Review of a minibinder series against a Shewanella HPt domain-containing protein

Target, the HPt domain-containing protein: MDTKSIINNELTLALSTFFEQYSQEQQLRLRSTLIAELQRLRLELEKCESNDCFKALTHQFVGIARYLQLKNTVPMANSCDQEQLKHQLSDLLNAVMDYVNER

Starting minibinder, 93 residues: SKEEELLEKLKERAKKELSAFGYAFIAIVLWNLAIQGKISEDAEKLKKAFREAFEEFDEIVEKNHEEYEEVKEELQEAKEKALEMIEEVVAEL

Predicted starting complex, target first:
């Protein structure tokens, strides 16, 4: 078992805890919303060439992480450089895209 | 479409004027309304839809967000500013 599998399991559990608060219809809408916003952030982060741009994108990502109650992600994101933030974004986006409501 | 333009303008205003948590909350509300076909050029109808969504999602945050007391003011500010933004953005269409 590697470290990446352990981290992905923690994200999966946190997202399950978050989504389970909502009806199935709400979960589908929230998942779609999160995918759209995370994809936008990822695209903007790829084009980001200034410290001001990077700070703004970090701020927006932290807001999403706080809303989702991702306690480990929030402090980690505040200390990321640009490549680390791209990785965090990709991990969260993949976890949201892979989320399946089993009921 | 006018609905897509309205959605984009509201998101742009929210990014500029709200805290990170406030923006995340309002973006979720906006997308929920868009998916349900409730984005309207009629400012009063759109504000009504927002208030109904606020009740739904605010209650969930209050009951389930461990840090609710820390984000409570950000949430209230976001809701108030969103209603003001609706008036301004609709008038610009």
């Amino acid at each position: 078992m590697d470290t990446k599998s352990i981290i992905n399991n923690e994200l999966t559990l946190a997202l399950s805890t978050f989504f389970e608060q909502y009806s199935q219809e709400q979960q589908l809408r929230l998942r779609s919303t999160l995918i759209a916003e995370l994809q936008r952030l990822r695209l903007e982060l790829e084009k980001c060439e200034s410290n001001d741009c990077f700070k703004a994108l970090t701020h927006q990502f932290v807001g999403i992480a706080r809303y989702l109650q991702l306690k480990n992600t929030v402090p980690m994101a505040n200390s990321c450089d640009q490549e680390q933030l791209k990785h965090q974004l990709s991990d969260l986006l993949n976890a949201v895209m892979d989320y399946v409501n089993e009921r | 479409s006018k609905e897509e333009e309205l959605l984009e303008k509201l998101k742009e205003r929210a990014k500029k004027e709200l805290s990170a948590f406030g923006y995340a909350f309002i973006a979720i509300v906006l997308w929920n309304l868009a998916i349900q076909g409730k984005i309207s050029e009629d400012a009063e109808k759109l504000k009504k839809a927002f208030r109904e969504a606020f009740e739904e999602f605010d209650e969930i945050v209050e009951k389930n967000h461990e840090e609710y007391e820390e984000v409570k003011e950000e949430l209230q500010e976001a809701k108030e500013k969103a209603l003001e933004m609706i008036e301004e953005v609709v008038a610009e269409l």

The site was mostly helical. In the starting design, the binder's second helix lay across target Gly63, Ile64 and Tyr67 and extended past Glu37 and Thr33 to Arg29. Its third helix and the following loop met target Gln21, Tyr22, Gln69 and Lys71. Its first helix faced target Glu37 and Arg40, and its fourth reached target Arg66.

All structures here were predicted, and the binding outcomes were computed from them rather than measured. Each round mutated the best design so far, called the reference, and was judged against it.

Round 1. With W31D and I35F, the binder was expected to bind more tightly. On helix 2, Trp31 had rested against target Thr33 and Ala36, whereas Asp31 hydrogen-bonded to Thr33, despite sitting near the like charge of target Glu37. Phe35 packed against target Arg29, which Ile35 had only grazed. Either contact could have supplied the gain, and both mutations were carried forward.

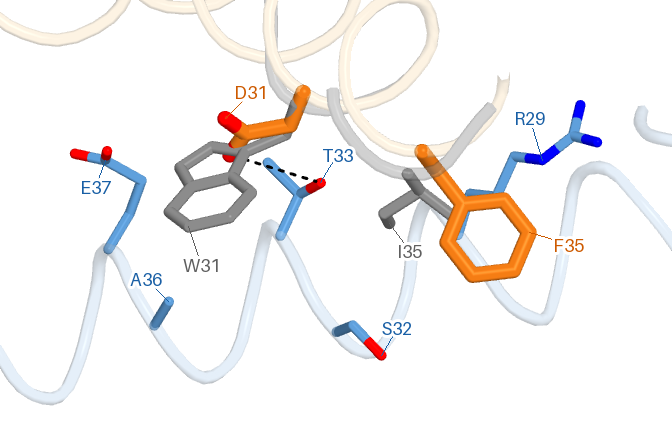
W31D and I35F near target Arg29, Thr33, Ala36 and Glu37, with old side chains in gray, new ones in orange and target residues in blue. Each close-up shows one of several predicted models, with close polar atoms joined by dashes; the text goes by what most predictions agree on, which may be fewer bonds.

Round 2. Given A20P, the model expected diminished binding. Proline leaned on target His59 as the helix 2 alanine had, but binder Val61 lost its contact with target Tyr67. The rigid ring may have shifted how the binder sat. The reference was retained.

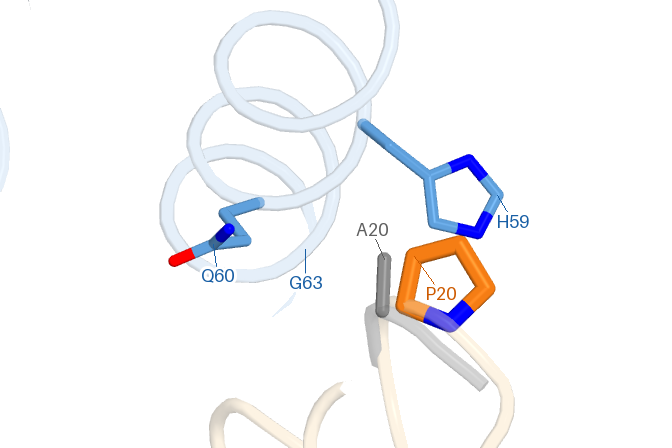
A20P beside target His59, Gln60 and Gly63.

Round 3. Predicted affinity following F35Y and N64G turned out far lower. Phe35 had covered target Arg29, while Asn64 on helix 3 had touched target Gln21 and made a backbone hydrogen bond to Gln69. The variant could not be placed reliably on the target, so no new contacts showed which mutation was responsible.

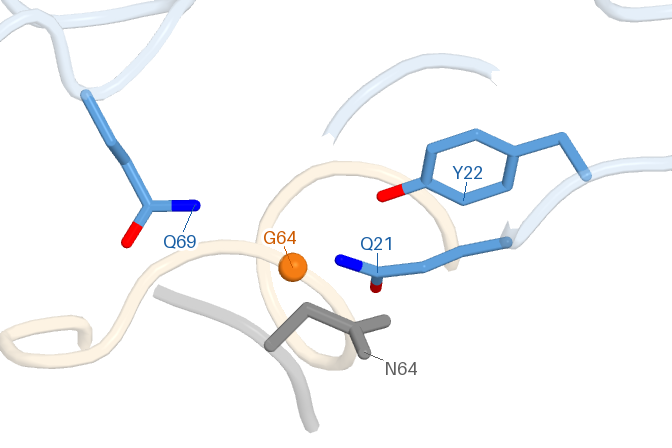
N64G beside target Gln21, Tyr22 and Gln69.

Round 4. With A20Q and E74W, the binder was expected to bind much less tightly. Ala20 had sat against target His59, and Glu74 on helix 4 had formed a salt bridge with target Arg66. No dependable complex emerged. Added bulk at either position and the missing negative charge were both plausible causes.

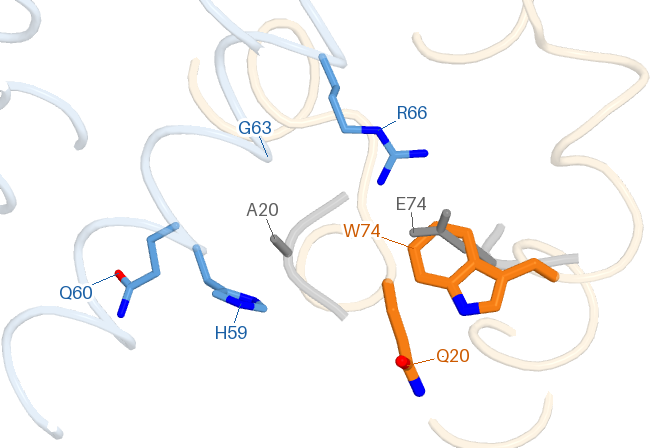
A20Q and E74W laid onto the earlier design's pose, near target His59, Gln60, Gly63 and Arg66.

Round 5. Given F35Q, the model expected greatly diminished binding. The mutation removed the ring that had lain against target Arg29, and the binder's placement became uncertain. Arginine often stacks on aromatic faces, and a flexible, polar glutamine was probably a poor substitute.

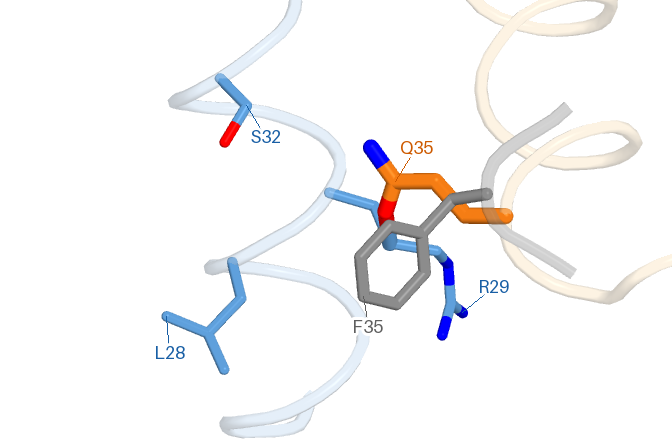
F35Q beside target Leu28, Arg29 and Ser32.

Round 6. Computed affinity following F21M came out far lower. Phe21 on helix 2 had packed against both target Arg66 and Tyr67, and the methionine variant gave no trustworthy binding arrangement. This suggested that hydrophobicity was insufficient here without the ring's flat shape.

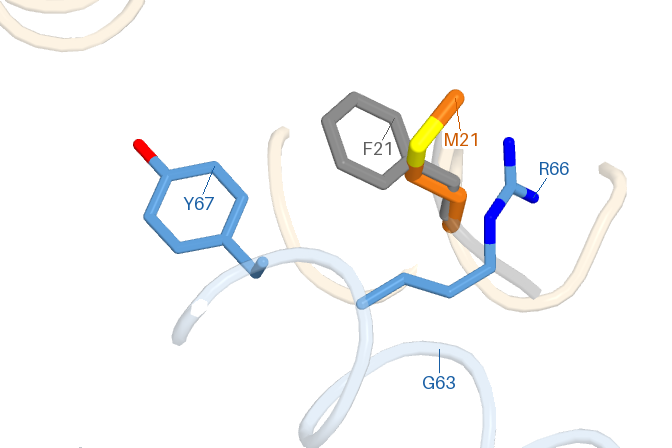
F21M laid onto the earlier design's pose, near target Gly63, Arg66 and Tyr67.

Round 7. With F21Y and Y23Q, the binder was predicted to hold the target much less tightly. One mutation added a hydroxyl to the ring beside target Arg66 and Tyr67. The other removed a helix 2 tyrosine that had both packed against and hydrogen-bonded to target Glu37. The complex was too uncertain to interpret, and the two effects could not be separated.

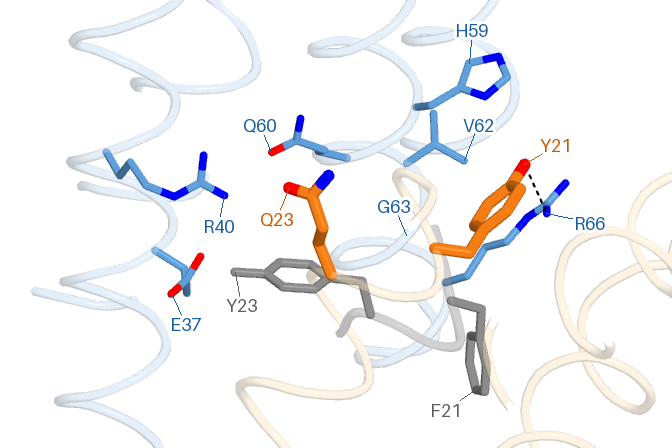
F21Y and Y23Q among target Glu37, Arg40, Gln60, Gly63 and Arg66.

Round 8. Given E66Q, the model expected weaker binding. This loop residue kept its backbone hydrogen bond to target Gln69, but its salt bridge with target Lys71 became a hydrogen bond. Binder Phe57 gained contact with target Leu30, apparently too little to repay the lost charge pairing. The round 1 design remained the reference.

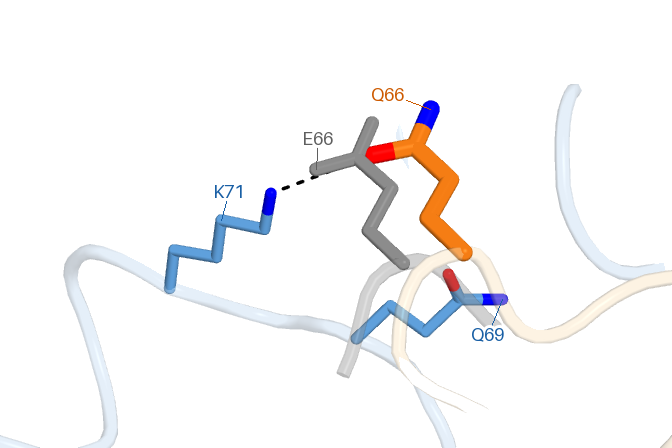
E66Q beside target Gln69 and Lys71.

Round 9. Predicted affinity following K15R turned out far higher. Lys15 on helix 1 had merely sat near the like charge of target Arg40. Arg15 still did, but it also formed a salt bridge with target Glu37 and packed against Arg40 and Gln60, while binder Ala20 gained contact with target Val62. Arginine's reach and broad, flat tip probably suited this patch of mixed charge. The variant became the reference.

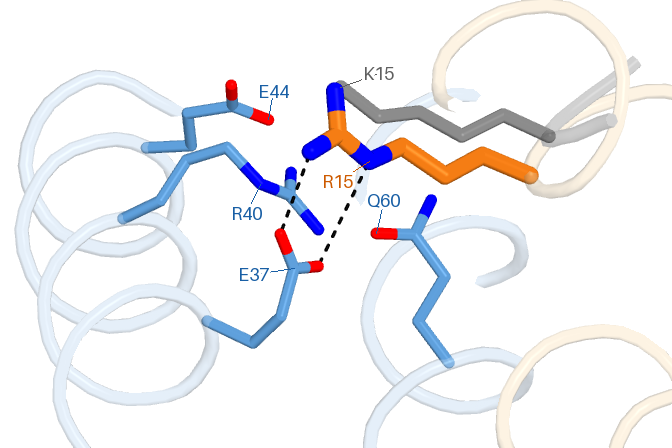
K15R among target Glu37, Arg40, Glu44 and Gln60.

Round 10. With F25I, the binder was expected to bind far less tightly. This helix 2 position still touched target Tyr67, but binder Ala24 and Val61 no longer did, and binder Tyr23 lost a hydrogen bond to target Arg40. The phenylalanine ring seemed to support packing around Tyr67 in a way that the shorter, branched isoleucine could not.

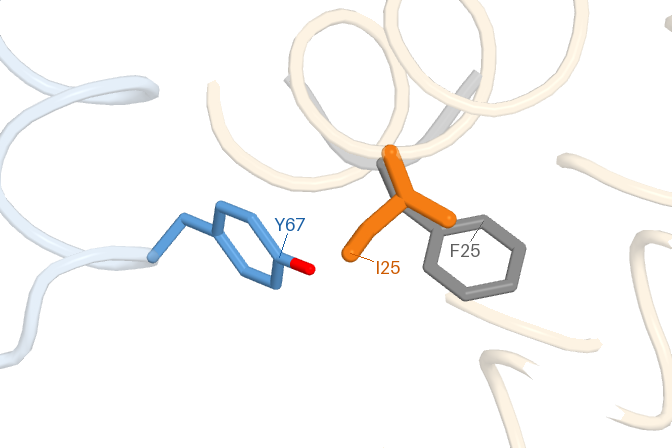
F25I beside target Tyr67.

Round 11. Given F57I, the model expected essentially unaltered binding. In the reference, Phe57 on helix 3 only brushed target Tyr22 and Tyr67, and Ile57 brushed Tyr67 alone, so there was probably little to lose. The hydrogen bond from binder Glu56 to target Gln26 disappeared without evident cost. The mutation was not kept.

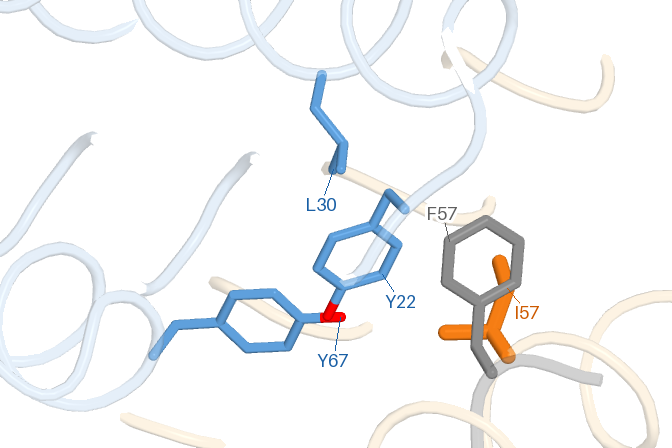
F57I near target Tyr22, Leu30 and Tyr67.

Round 12. Modelled affinity following D31E and H65F was far lower. The longer Glu31 stayed against target Thr33 but lost the hydrogen bond to it. In the binder's loop, Phe65 packed against target Arg66 and Gln69 but could not reproduce the histidine's hydrogen bond to the Arg66 backbone. Either loss may have mattered, despite a new hydrogen bond from binder Asn64 to target Gln21.

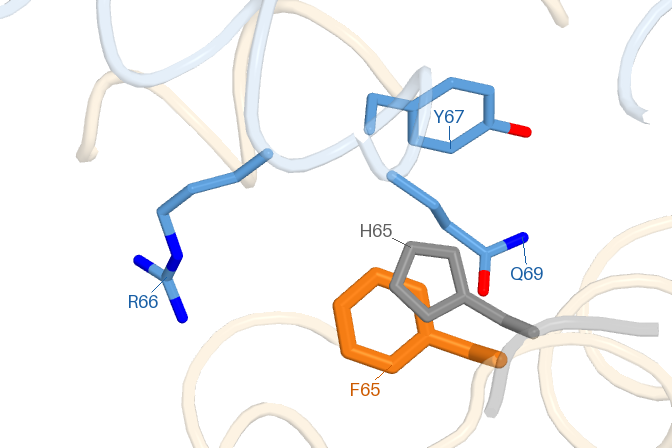
H65F beside target Arg66, Tyr67 and Gln69.

Round 13. With E74W alone, the binder was expected to bind much less tightly. The salt bridge to target Arg66 gave way to a glancing contact. Binder Ala20 also came away from target Val62, and binder Ala24 and Val61 from target Tyr67. The charge pair probably helped seat the wider interface, and its removal may have contributed in round 4 too.

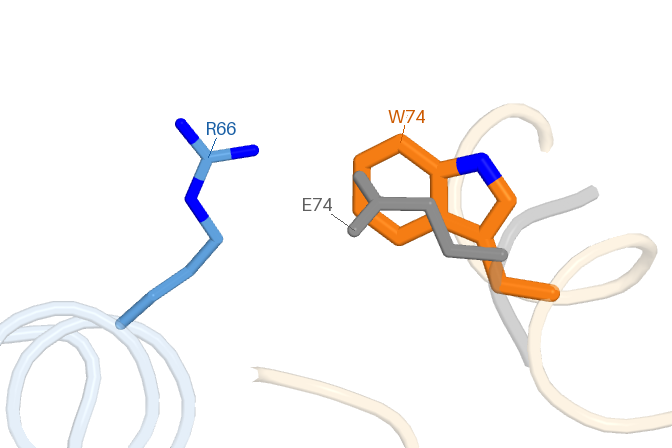
E74W beside target Arg66.

Round 14. Given H65R, the model expected sharply diminished binding. His65 had bonded to the backbone of target Arg66 and rested on Gln69, whereas Arg65 found no stable partner. Across the site, binder Arg15 lost its salt bridge to target Glu37 and its packing against Arg40, although binder Lys11 picked up Glu37. Together with round 12, this suggested a need for histidine's compact, hydrogen-bonding ring.

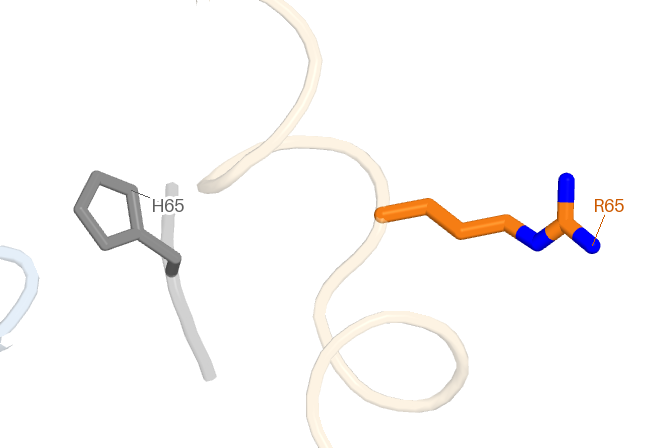
H65R with the old binder laid onto the new pose, and no target residue close enough to be drawn.

Round 15. Computed affinity following A24L turned out far lower. Ala24 on helix 2 had fitted against target Gly63 and Tyr67, while leucine met Ile64 and Tyr67. Binder Tyr23 lost its hydrogen bond to target Arg40, and binder Asp31 its packing against target Thr33. Glycine lets a neighboring helix approach closely, and the larger side chain likely disturbed that fit.

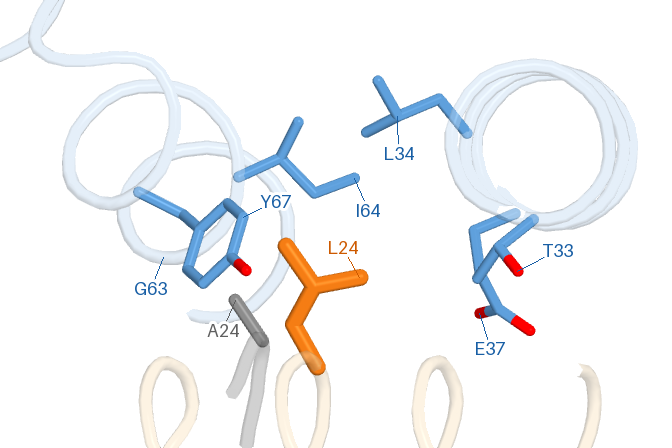
A24L among target Thr33, Glu37, Gly63, Ile64 and Tyr67.

Round 16. With F21A, the binder was predicted to bind far less tightly. Alanine touched only target Gly63, giving up the ring's contacts with Arg66 and Tyr67. Hydrogen bonds from the backbone of binder Ala20 to target His59 and from binder Asn32 to target Arg29 also went. As in round 6, the phenyl ring appeared to act as an anchor.

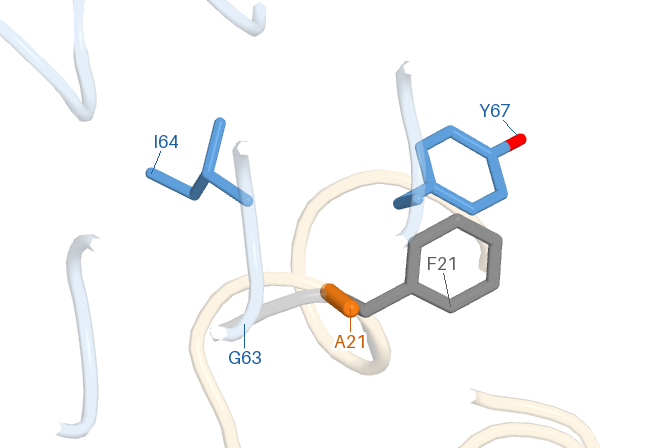
F21A with the old binder laid onto the new pose, near target Gly63, Ile64 and Tyr67.

Round 17. Given A27I, the model expected improved binding. Ala27 on helix 2 had scarcely reached target Thr33, and isoleucine only skimmed Thr33 and Glu37. Binder Tyr23 gained packing against target Glu37 while losing its hydrogen bond to Arg40. Isoleucine may have filled spare room, but the contacts did not clearly explain the gain. This variant became the reference.

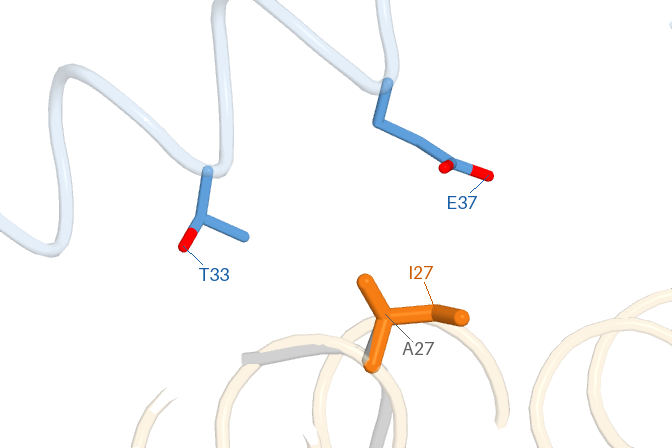
A27I beside target Thr33 and Glu37.

Round 18. Predicted affinity following A20P and Q36D was about unchanged. Proline kept the packing against target His59 and Val62 but, having no amide hydrogen, lacked the backbone hydrogen bond to His59. Farther along helix 2, Asp36 formed a salt bridge with target Arg29, which Gln36 had hardly reached. In light of round 2, a loss and a gain may have cancelled, though Q36D was never tried alone. Neither was kept.

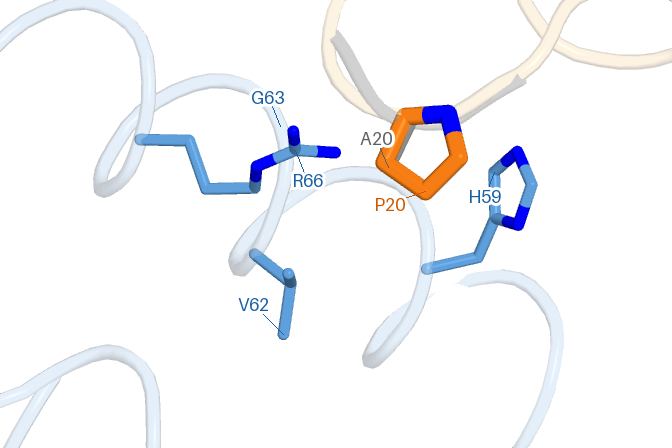
A20P near target His59, Val62, Gly63 and Arg66.

Round 19. With R15N and E66D, the binder was expected to bind much less tightly. Asn15 hydrogen-bonded to target Gln60 but gave up the salt bridge with Glu37 and the packing against Arg40. Asp66 kept the salt bridge to target Lys71 but lost the backbone bond to Gln69. Binder Ala24 and Phe25 also parted from target Tyr67. Shorter reach at either position could have been responsible.

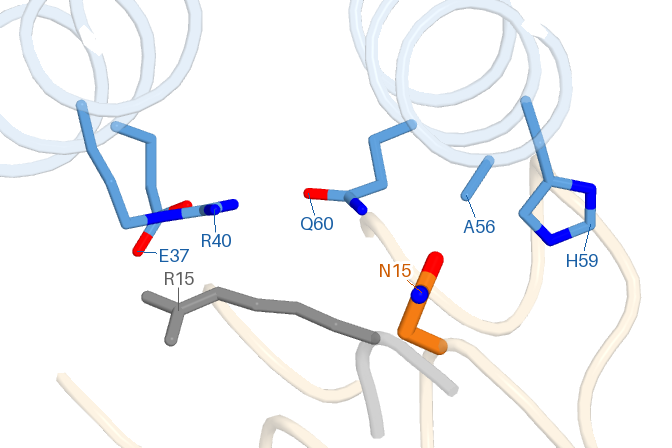
R15N among target Glu37, Arg40, His59 and Gln60.

The best design overall was the round 17 variant, carrying K15R, A27I, W31D and I35F. Its interface was modelled with confidence, and its predicted binding was far better than that of the start.

Final sequence: SKEEELLEKLKERARKELSAFGYAFIIIVLDNLAFQGKISEDAEKLKKAFREAFEEFDEIVEKNHEEYEEVKEELQEAKEKALEMIEEVVAEL

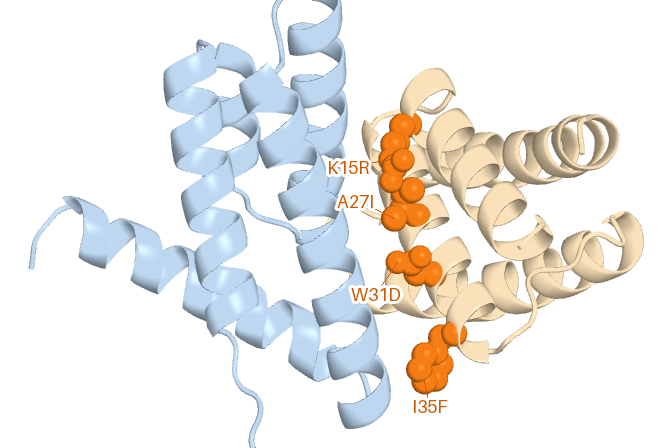
The whole final complex, with the target in pale blue, the binder in pale orange and side chains that differ from the start as orange spheres.

The predictions favored a closely fitted aromatic core on binder helix 2: Phe21 against target Arg66 and Tyr67, Phe25 against Tyr67, and a small Ala24 opposite target Gly63. Farther along that helix they preferred isoleucine to alanine at position 27 and a phenyl ring at 35 over target Arg29. Binder Asp31 hydrogen-bonded to target Thr33 and binder Tyr23 to target Glu37, though neither contribution was isolated.

Around this core, the predictions favored polar side chains of suitable charge and reach. These were arginine at binder position 15 for target Glu37, Arg40 and Gln60, histidine at 65 for the backbone of target Arg66, and glutamates at 66 and 74 for target Lys71 and Arg66, respectively. Binder position 57 tolerated isoleucine. The changes to avoid, by the same predictions, were removing the rings at binder positions 21, 25 or 35, adding bulk at 24, replacing His65, and neutralizing either of those glutamates.